# Editing a minibinder against an alpha/beta hydrolase

How do you cover an oily patch of protein surface without mishandling the charges around it? This site on a gammaproteobacterial alpha/beta hydrolase poses that problem. Its loops present nonpolar side chains beside polar groups, while nearby helices carry both positive and negative charge.

The target sequence is: MRLLFLAGIGNSGAGHWQREWFLESDNASWVEHTDWDNPVMEEWLADLEAALDNIDGPVTVIAHSMGCLLFTEWLRRCEHRKVAAALLVAFPDVFSPVFPPQAHNFSNLKTKQACCPAIVITSDNDPYGSAEHAAKQAEALQATIYNIGPVGHINANSGLGNWPEGKAYLTTLIDSVS

The starting design, a 75-residue helical minibinder, is: APLTPAERRAHIANILLLMQGRDENFAVQMRRLERKVAASGGEMSEAQEDELDFIVEDRADQMEYLEEMLEERLQ

Predicted complex (target, then binder):
């Protein structure tokens, strides 16, 4: 199973669990964007489609933060292909008062049922998206949801390292579609 | 609990930015579709007609939802 990583604003650099998983994997791709700090939905969507075009066979999507919004917009607008499973971590709420204003074009207000098995991971104290918001997204996706406690935005500052618990969720997800 | 005046202003500002974002996305989607149609000789295929219908309907639905949210914050 190929892993396809969708990072959020600013990319996921050293110390972020997404980067640690990518570096450990022999079969992973990273969706690259030209401008990580000033995201444009249409450009990020085109980048995702281009990455999918270059991959033979199925992928498991591994998304964090704005990467979750990229996935839900893809789910609404694009032909569903190659994505066999999705792990969606730290779902932001576009109505949050701290939502990045430069990301205003990530204005997806509707979430379609997932085309594949999906897991949503939330924390108790994510300033960009509440556990209640994540639960509403999981319900719309018909995804399983897990709350991993008070670890903030589930990023490099959350201190997860290579996040062994998250790998267990990923393994369970991949096994369910194999 | 009722929103403070500052919280209400922040929510209104966020909704207005989201409306602007939808209009920007719509303009880009329409320009891309126009280029596809021109590249195909100027006649829309059935798939391109379906794409146009989605773009128009999705914008209308999402703008209606944002307008409702804005009205709730202004009351």
């Amino acid at each position: 199973m190929r892993l396809l990583f969708l990072a959020g604003i600013g990319n996921s650099g050293a110390g972020h669990w997404q980067r640690e998983w990518f570096l450990e994997s022999d079969n992973a791709s990273w969706v690259e964007h030209t401008d990580w700090d000033n995201p444009v939905m249409e450009e990020w969507l085109a980048d995702l489609e281009a990455a999918l075009d270059n991959i033979d066979g199925p992928v498991t999507v591994i998304a964090h933060s704005m990467g979750c919004l990229l996935f839900t917009e893809w789910l609404r607008r694009c032909e569903h292909r190659k994505v066999a499973a999705a792990l969606l971590v730290a779902f932001p709420d576009v109505f949050s008062p701290v939502f990045p204003p430069q990301a205003h074009n990530f204005s997806n207000l509707k979430t379609k049922q997932a085309c594949c098995p999906a897991i949503v991971i939330t924390s108790d104290n994510d300033p960009y998206g509440s556990a209640e918001h994540a639960a509403k997204q999981a319900e719309a996706l018909q995804a399983t949801i897990y709350n991993i406690g008070p670890v903030g935005h589930i990023n490099a500052n959350s201190g997860l390292g290579n996040w062994p618990e998250g790998k267990a969720y990923l393994t369970t997800l991949i096994d369910s579609v194999s | 609990a009722p929103l403070t005046p500052a919280e209400r202003r922040a929510h209104i500002a966020n909704i207005l930015l989201l409306m602007q974002g939808r209009d920007e996305n719509f303009a880009v989607q329409m320009r891309r579709l126009e280029r596809k149609v021109a590249a195909s000789g100027g006649e829309m295929s059935e798939a391109q007609e379906d794409e146009l219908d989605f773009i128009v309907e999705d914008r209308a639905d999402q703008m209606e939802y944002l307008e409702e949210m804005l009205e709730e914050r202004l009351q």

All structures and outcomes here come from computation, not experiment. Each mutant is compared with the working design, the best so far. Edited residues always belong to the binder, and the partners they touch belong to the target.

## Glycine 21 to aspartate, arginine 22 to lysine

Gly21 grazes the target's His104, Asn105 and Ser107. Arg22 rests on Ser107, near the like-charged Arg76. How do these edits alter the interaction?

Prediction: It is greatly diminished, with no reliable bound arrangement. Glycine may occupy a spot too tight for a side chain, though either edit could be responsible.

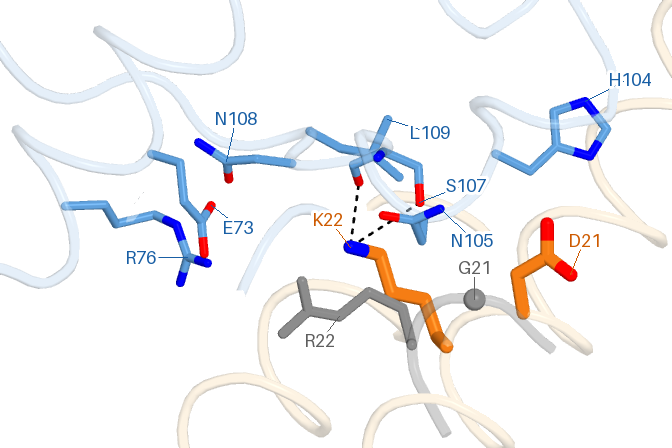
Glycine 21 to aspartate and arginine 22 to lysine near the target's Arg76, His104, Asn105 and Ser107, with old side chains gray, new ones orange and target residues blue. Here and below, any dashes link polar atoms that lie close in one sampled model; the text follows the consensus of the predictions, so the two can differ.

## Leucine 17 to asparagine, aspartate 61 to glutamate

Leu17 lies against the target's Pro101, and Asp61 forms a salt bridge with Lys110. True or false: these edits barely change binding?

Prediction: False; binding improves. Asn17 hydrogen-bonds to the Pro101 backbone and touches His104, while Glu61 keeps the bridge. The added bond or glutamate's longer reach could be helping. Both edits enter the working design.

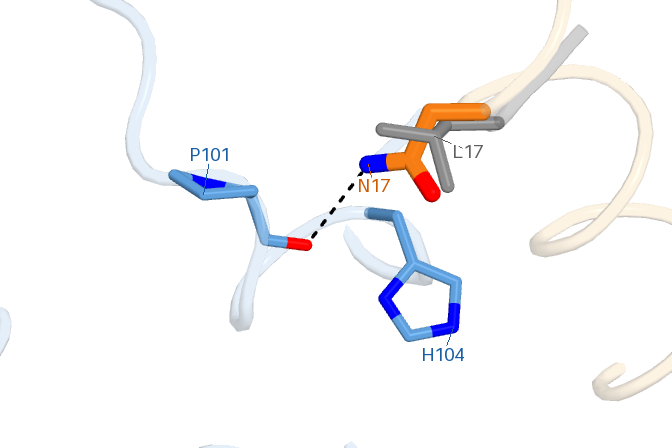
Leucine 17 to asparagine beside the target's Pro101 and His104.

## Glycine 21 to lysine, phenylalanine 54 to aspartate

Gly21 skims the target's His104 and Asn105, and Phe54 leans on Arg77. Does this mutant hold the target more firmly?

Prediction: No, far less firmly, and its placement is uncertain. Aspartate could in principle pair with arginine, but lost ring packing or crowding at position 21 may outweigh that.

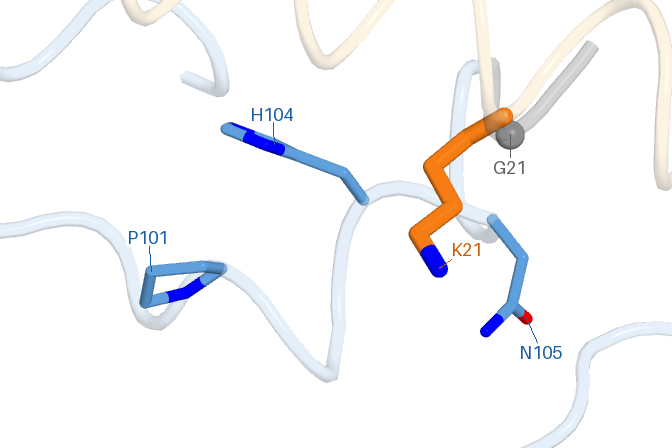
Glycine 21 to lysine near the target's Pro101, His104 and Asn105.

## Arginine 22 to serine, glutamate 24 to lysine, tyrosine 65 to glutamate

Arg22 hydrogen-bonds to the target's Ser107, and Glu24 to His104. Tyr65 covers Phe95 and Leu109. What happens to the interaction?

Prediction: Nothing notable; it holds. Ser22 hardly reaches Ser107, Lys24 has no stable partner, and Glu65 keeps only Leu109. Relief of repulsion from Arg76, plus a new bond from the binder's Asn14 to the Phe95 backbone, may compensate. The edits are not kept.

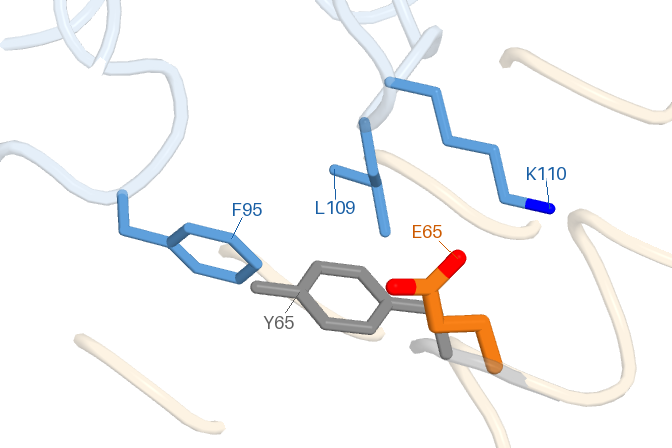
Tyrosine 65 to glutamate near the target's Phe95, Leu109 and Lys110.

## Asparagine 14 to glutamine, glycine 21 to alanine, arginine 32 to aspartate

Asn14 bonds to the target's Val94 backbone and touches Phe95. Gly21 sits by His104 and Asn105, and Arg32 pairs with Glu42. True or false: this mutant no longer binds as well?

Prediction: True, by a wide margin, and no convincing complex forms. Aspartate would face another acid, and even alanine might crowd position 21.

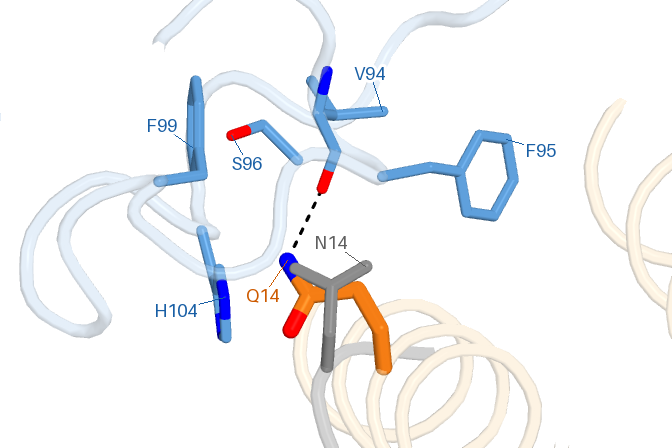
Asparagine 14 to glutamine beside the target's Val94, Phe95 and Ser96.

## Leucine 18 to alanine, arginine 22 to glutamate, glutamine 62 to phenylalanine

Leu18 nestles among the target's Val94, Phe95, His104 and Ser107. Arg22 bonds to Ser107, and Gln62 touches Leu109. How does the interaction respond?

Prediction: It is sharply diminished, leaving no trustworthy structure. Losing leucine's bulk or fitting in a new ring may cost more than a favorable charge near Arg76 could return.

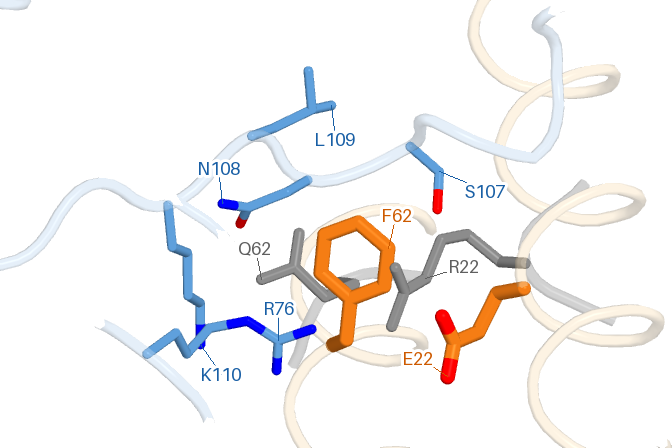
Glutamine 62 to phenylalanine and arginine 22 to glutamate near the target's Arg76, Ser107 and Leu109.

## Histidine 11 to leucine, asparagine 17 to valine, arginine 32 to asparagine

His11 touches the target's Pro97, Asn17 meets Pro101 and His104, and Arg32 bridges to Glu42. True or false: binding changes very little?

Prediction: False; it deteriorates badly, and the binder finds no dependable position. Asparagine cannot replace the salt bridge and valine favors helices poorly, but the cause is unresolved.

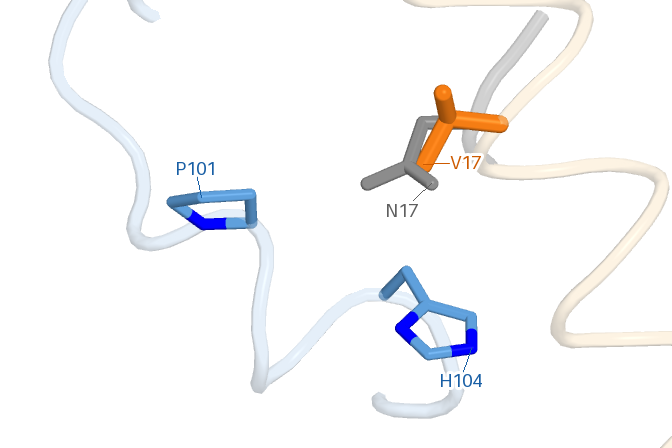
Asparagine 17 to valine beside the target's Pro101 and His104.

## Leucine 18 to valine, arginine 22 to valine

Leu18 contacts the target's Val94, Phe95, His104 and Ser107, and Arg22 bonds to Ser107. Is the target held more firmly?

Prediction: No, less firmly. Val18 retains only Val94 and Phe95, and Val22 just brushes Ser107. These shorter side chains probably leave the interface underfilled.

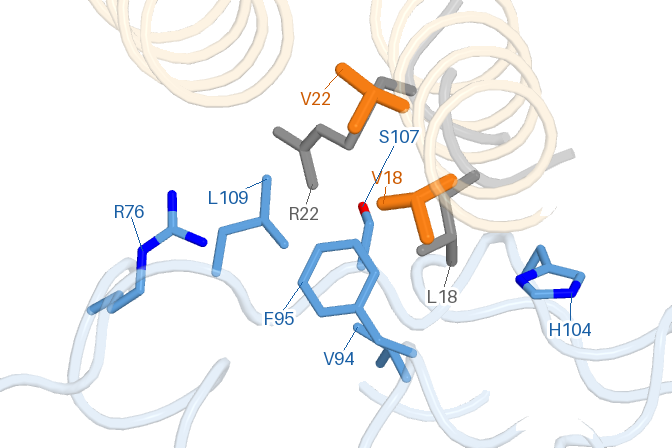
Leucine 18 and arginine 22, each changed to valine, near the target's Val94, Phe95, His104 and Ser107.

## Asparagine 17 to leucine, arginine 22 to glutamine, arginine 73 to leucine

Asn17 bonds to the target's Pro101 backbone and Arg22 to Ser107, while Arg73 has no lasting partner. What do these edits do to the interaction?

Prediction: They tighten it. Leu17 lies against Pro101 and His104, Gln22 bonds to both the backbone and side chain of Ser107, and Leu73 makes no steady contact. Glutamine plausibly helps by adding a bond while removing repulsion from Arg76. All three edits are carried forward, so asparagine's bond at position 17 appears dispensable.

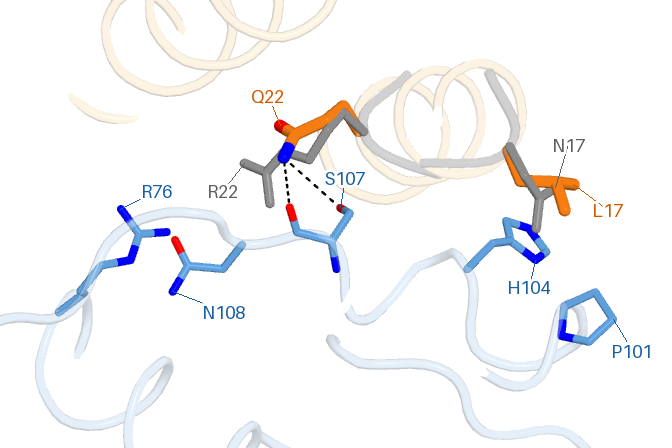
Arginine 22 to glutamine and asparagine 17 to leucine near the target's Arg76, Pro101, His104 and Ser107.

## Glutamate 24 to valine, glutamine 62 to asparagine, leucine 66 to phenylalanine

Glu24 bonds to the target's His104 and Gln62 to the Leu109 backbone. Leu66 touches Phe95 and Leu109. True or false: this mutant binds less well?

Prediction: True, much less well. Val24 loses His104, Asn62 bonds to Asn108, and Phe66 trades Phe95 for Ser107. The binder's Asp58 also loses its bridge to Lys110, suggesting that the larger ring may displace the second helix.

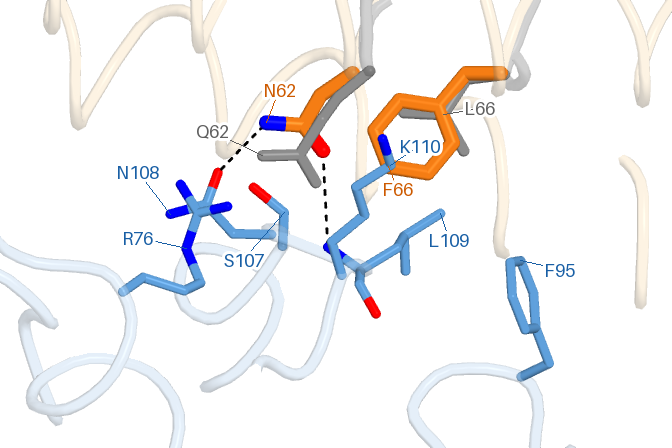
Glutamine 62 to asparagine and leucine 66 to phenylalanine near the target's Phe95, Ser107, Asn108 and Leu109.

## Asparagine 25 to phenylalanine, phenylalanine 54 to leucine, leucine 66 to phenylalanine

Asn25 bonds to the target's Asn105 backbone, Phe54 rests on Arg77, and Leu66 meets Phe95 and Leu109. How is the interaction altered?

Prediction: It is severely diminished, with no credible bound structure. A ring at position 25 cannot make asparagine's hydrogen bond, and Phe66 again falls under suspicion.

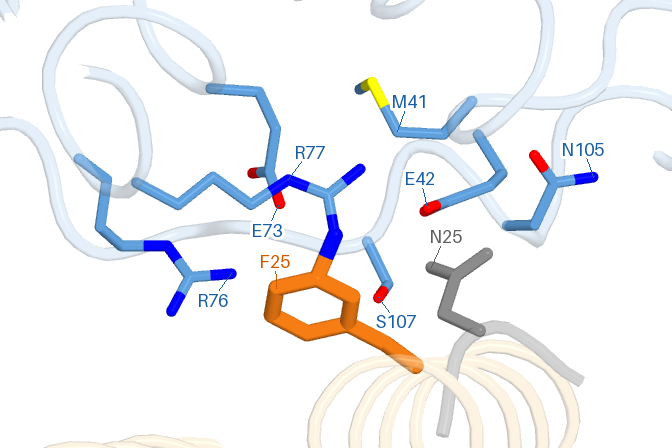
Asparagine 25 to phenylalanine near the target's Met41, Glu42 and Asn105.

## Glutamine 20 to leucine, arginine 32 to aspartate, aspartate 58 to glutamine

Gln20 touches the target's His104. Arg32 pairs with Glu42, and Asp58 with Arg76 and Lys110. True or false: binding is nearly unchanged?

Prediction: False; it deteriorates. Leu20 keeps His104, but Asp32 disengages and Gln58 retains only Arg76, through packing and a hydrogen bond. The lost salt bridges are the likely cost.

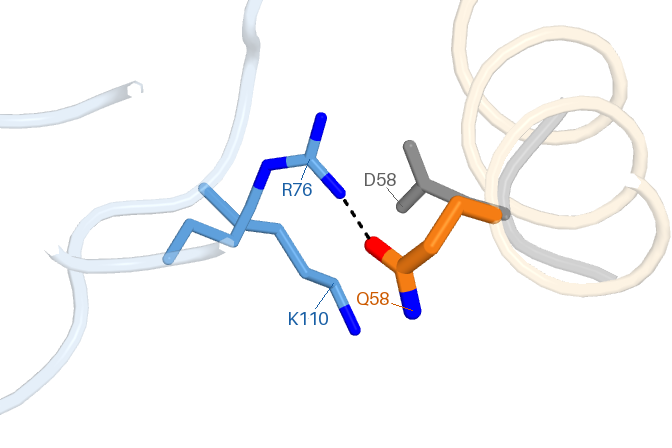
Aspartate 58 to glutamine beside the target's Arg76 and Lys110.

## Histidine 11 to tyrosine, glutamate 61 to phenylalanine

His11 only grazes the target's Phe95, while Glu61 pairs with Lys110. Do these edits give a firmer grip?

Prediction: No, a weaker one. Tyr11 reaches Pro97 and Phe61 lies against Lys110, but this packing apparently cannot replace the charge pair.

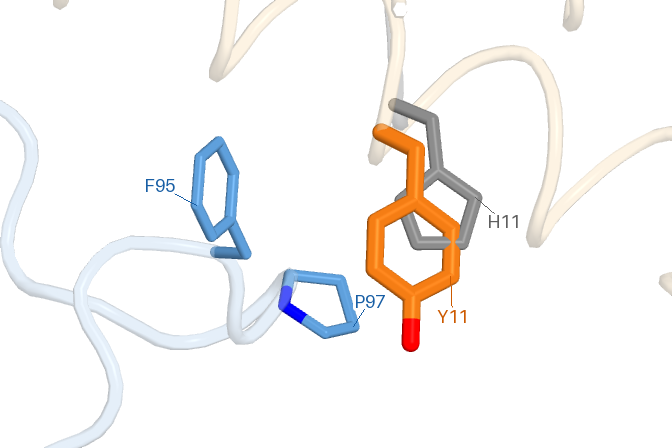
Histidine 11 to tyrosine near the target's Phe95 and Pro97.

## Asparagine 14 to tyrosine, phenylalanine 54 to methionine, tyrosine 65 to leucine

Asn14 bonds to the target's Val94 backbone, Phe54 touches Arg77, and Tyr65 spans Phe95 and Leu109. What becomes of the interaction?

Prediction: It loosens greatly. Tyr14 keeps the bond and adds packing on Val94 and Phe95, but Met54 loses Arg77 and Leu65 loses Phe95. The binder's Leu18 also leaves Val94, perhaps nudged aside by Tyr14.

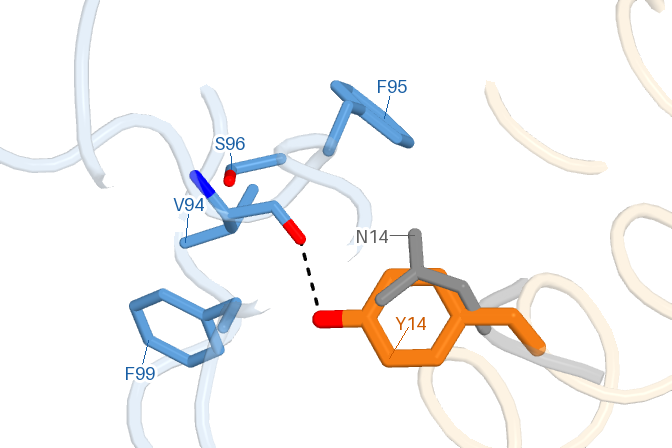
Asparagine 14 to tyrosine beside the target's Val94 and Phe95.

## Glycine 21 to tyrosine, glutamine 29 to tyrosine, leucine 66 to isoleucine

Gly21 skirts the target's His104, Asn105 and Ser107. Gln29 bonds to Glu42 and touches Arg77, and Leu66 contacts Phe95 and Leu109. True or false: binding falls below that of the working design?

Prediction: True, far below, with no well-defined complex. Crowding at position 21 would fit its other replacements, although each comes with additional edits.

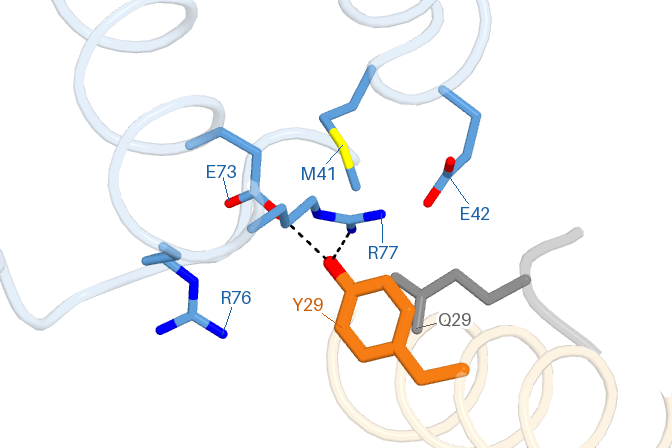
Glutamine 29 to tyrosine near the target's Glu42, Arg76 and Arg77.

## Glutamate 24 to leucine, tyrosine 65 to glutamine

Glu24 bonds to the target's His104, and Tyr65 lies across Phe95 and Leu109. How does this pair change the interaction?

Prediction: It is diminished. Leu24 merely brushes Asn105, and Gln65 keeps only Leu109. Similar losses are tolerated in the earlier mutant with Ser22, so their cost seems to depend on context.

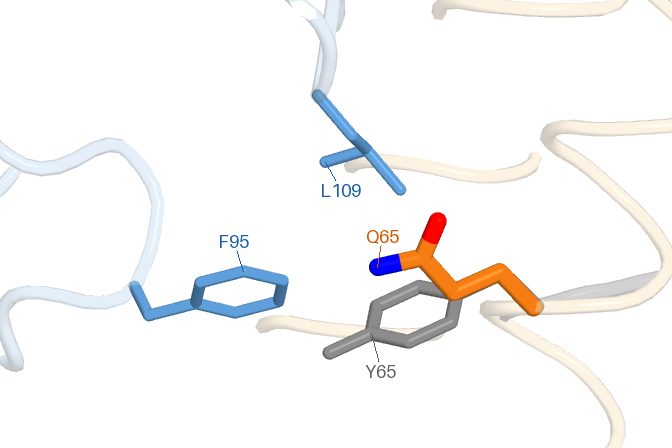
Tyrosine 65 to glutamine beside the target's Phe95 and Leu109.

## Valine 28 to leucine, arginine 59 to tyrosine, glutamine 62 to asparagine

Val28 touches the target's Glu42, Arg59 has no steady partner, and Gln62 bonds to the Leu109 backbone. True or false: these edits make little difference to binding?

Prediction: False; binding improves, and all three are kept. Leu28 still touches Glu42, Tyr59 finds no lasting partner, and Asn62 rests against Leu109, which the binder's Tyr65 releases. The contacts do not explain the gain.

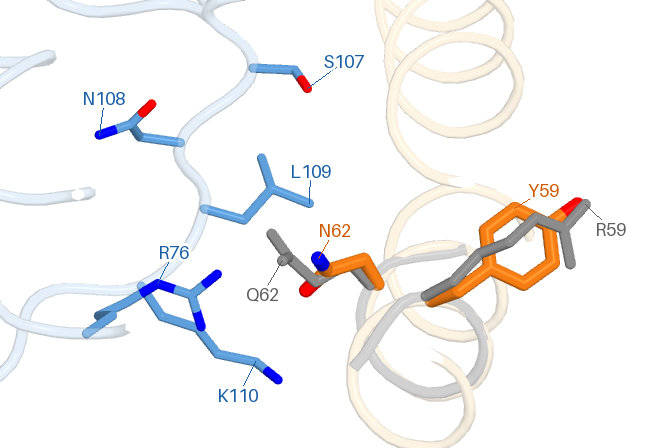
Glutamine 62 to asparagine and arginine 59 to tyrosine near the target's Arg76, Asn108, Leu109 and Lys110.

## What this target wants

That mutant is the best overall, with a confidently modelled interface and predicted binding far better than the start. It carries Gln22, Leu28, Tyr59, Glu61, Asn62 and Leu73, with position 17 back at leucine.

Its sequence is: APLTPAERRAHIANILLLMQGQDENFALQMRRLERKVAASGGEMSEAQEDELDFIVEDYAENMEYLEEMLEELLQ

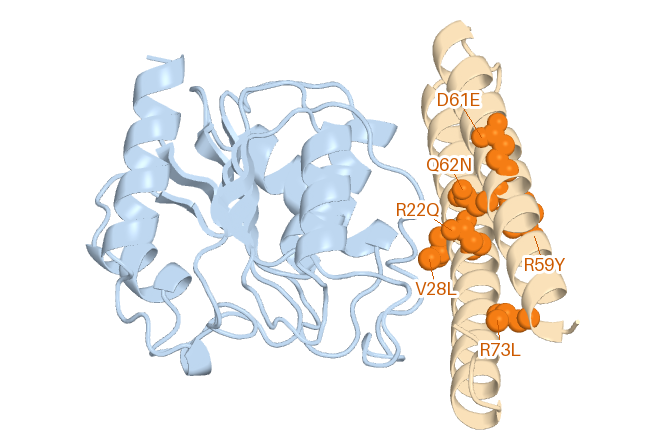
The final complex, with the target pale blue, the binder pale orange and side chains that differ from the start as orange spheres.

Because the edits come in groups, individual preferences remain inferences. The predictions favor nonpolar cover for the target's Val94, Phe95 and Leu109, supplied by the binder's Ile15, Leu18, Tyr65, Leu66 and Met69. Along the loops, they favor neutral amides at binder positions 14, 22 and 25, bonding to the target's Val94, Ser107 and Asn105, with the binder's Glu24 engaging His104.

They also favor complementary charges: binder Arg32 against the target's Glu42, binder Asp58 against Arg76 and Lys110, and binder Glu61 against Lys110. An aromatic ring at binder position 54 appears to suit the target's Arg77.

On the binder, the predictions argue against any side chain at position 21, shrinking Leu18, putting phenylalanine at 66, or giving up the salt bridges.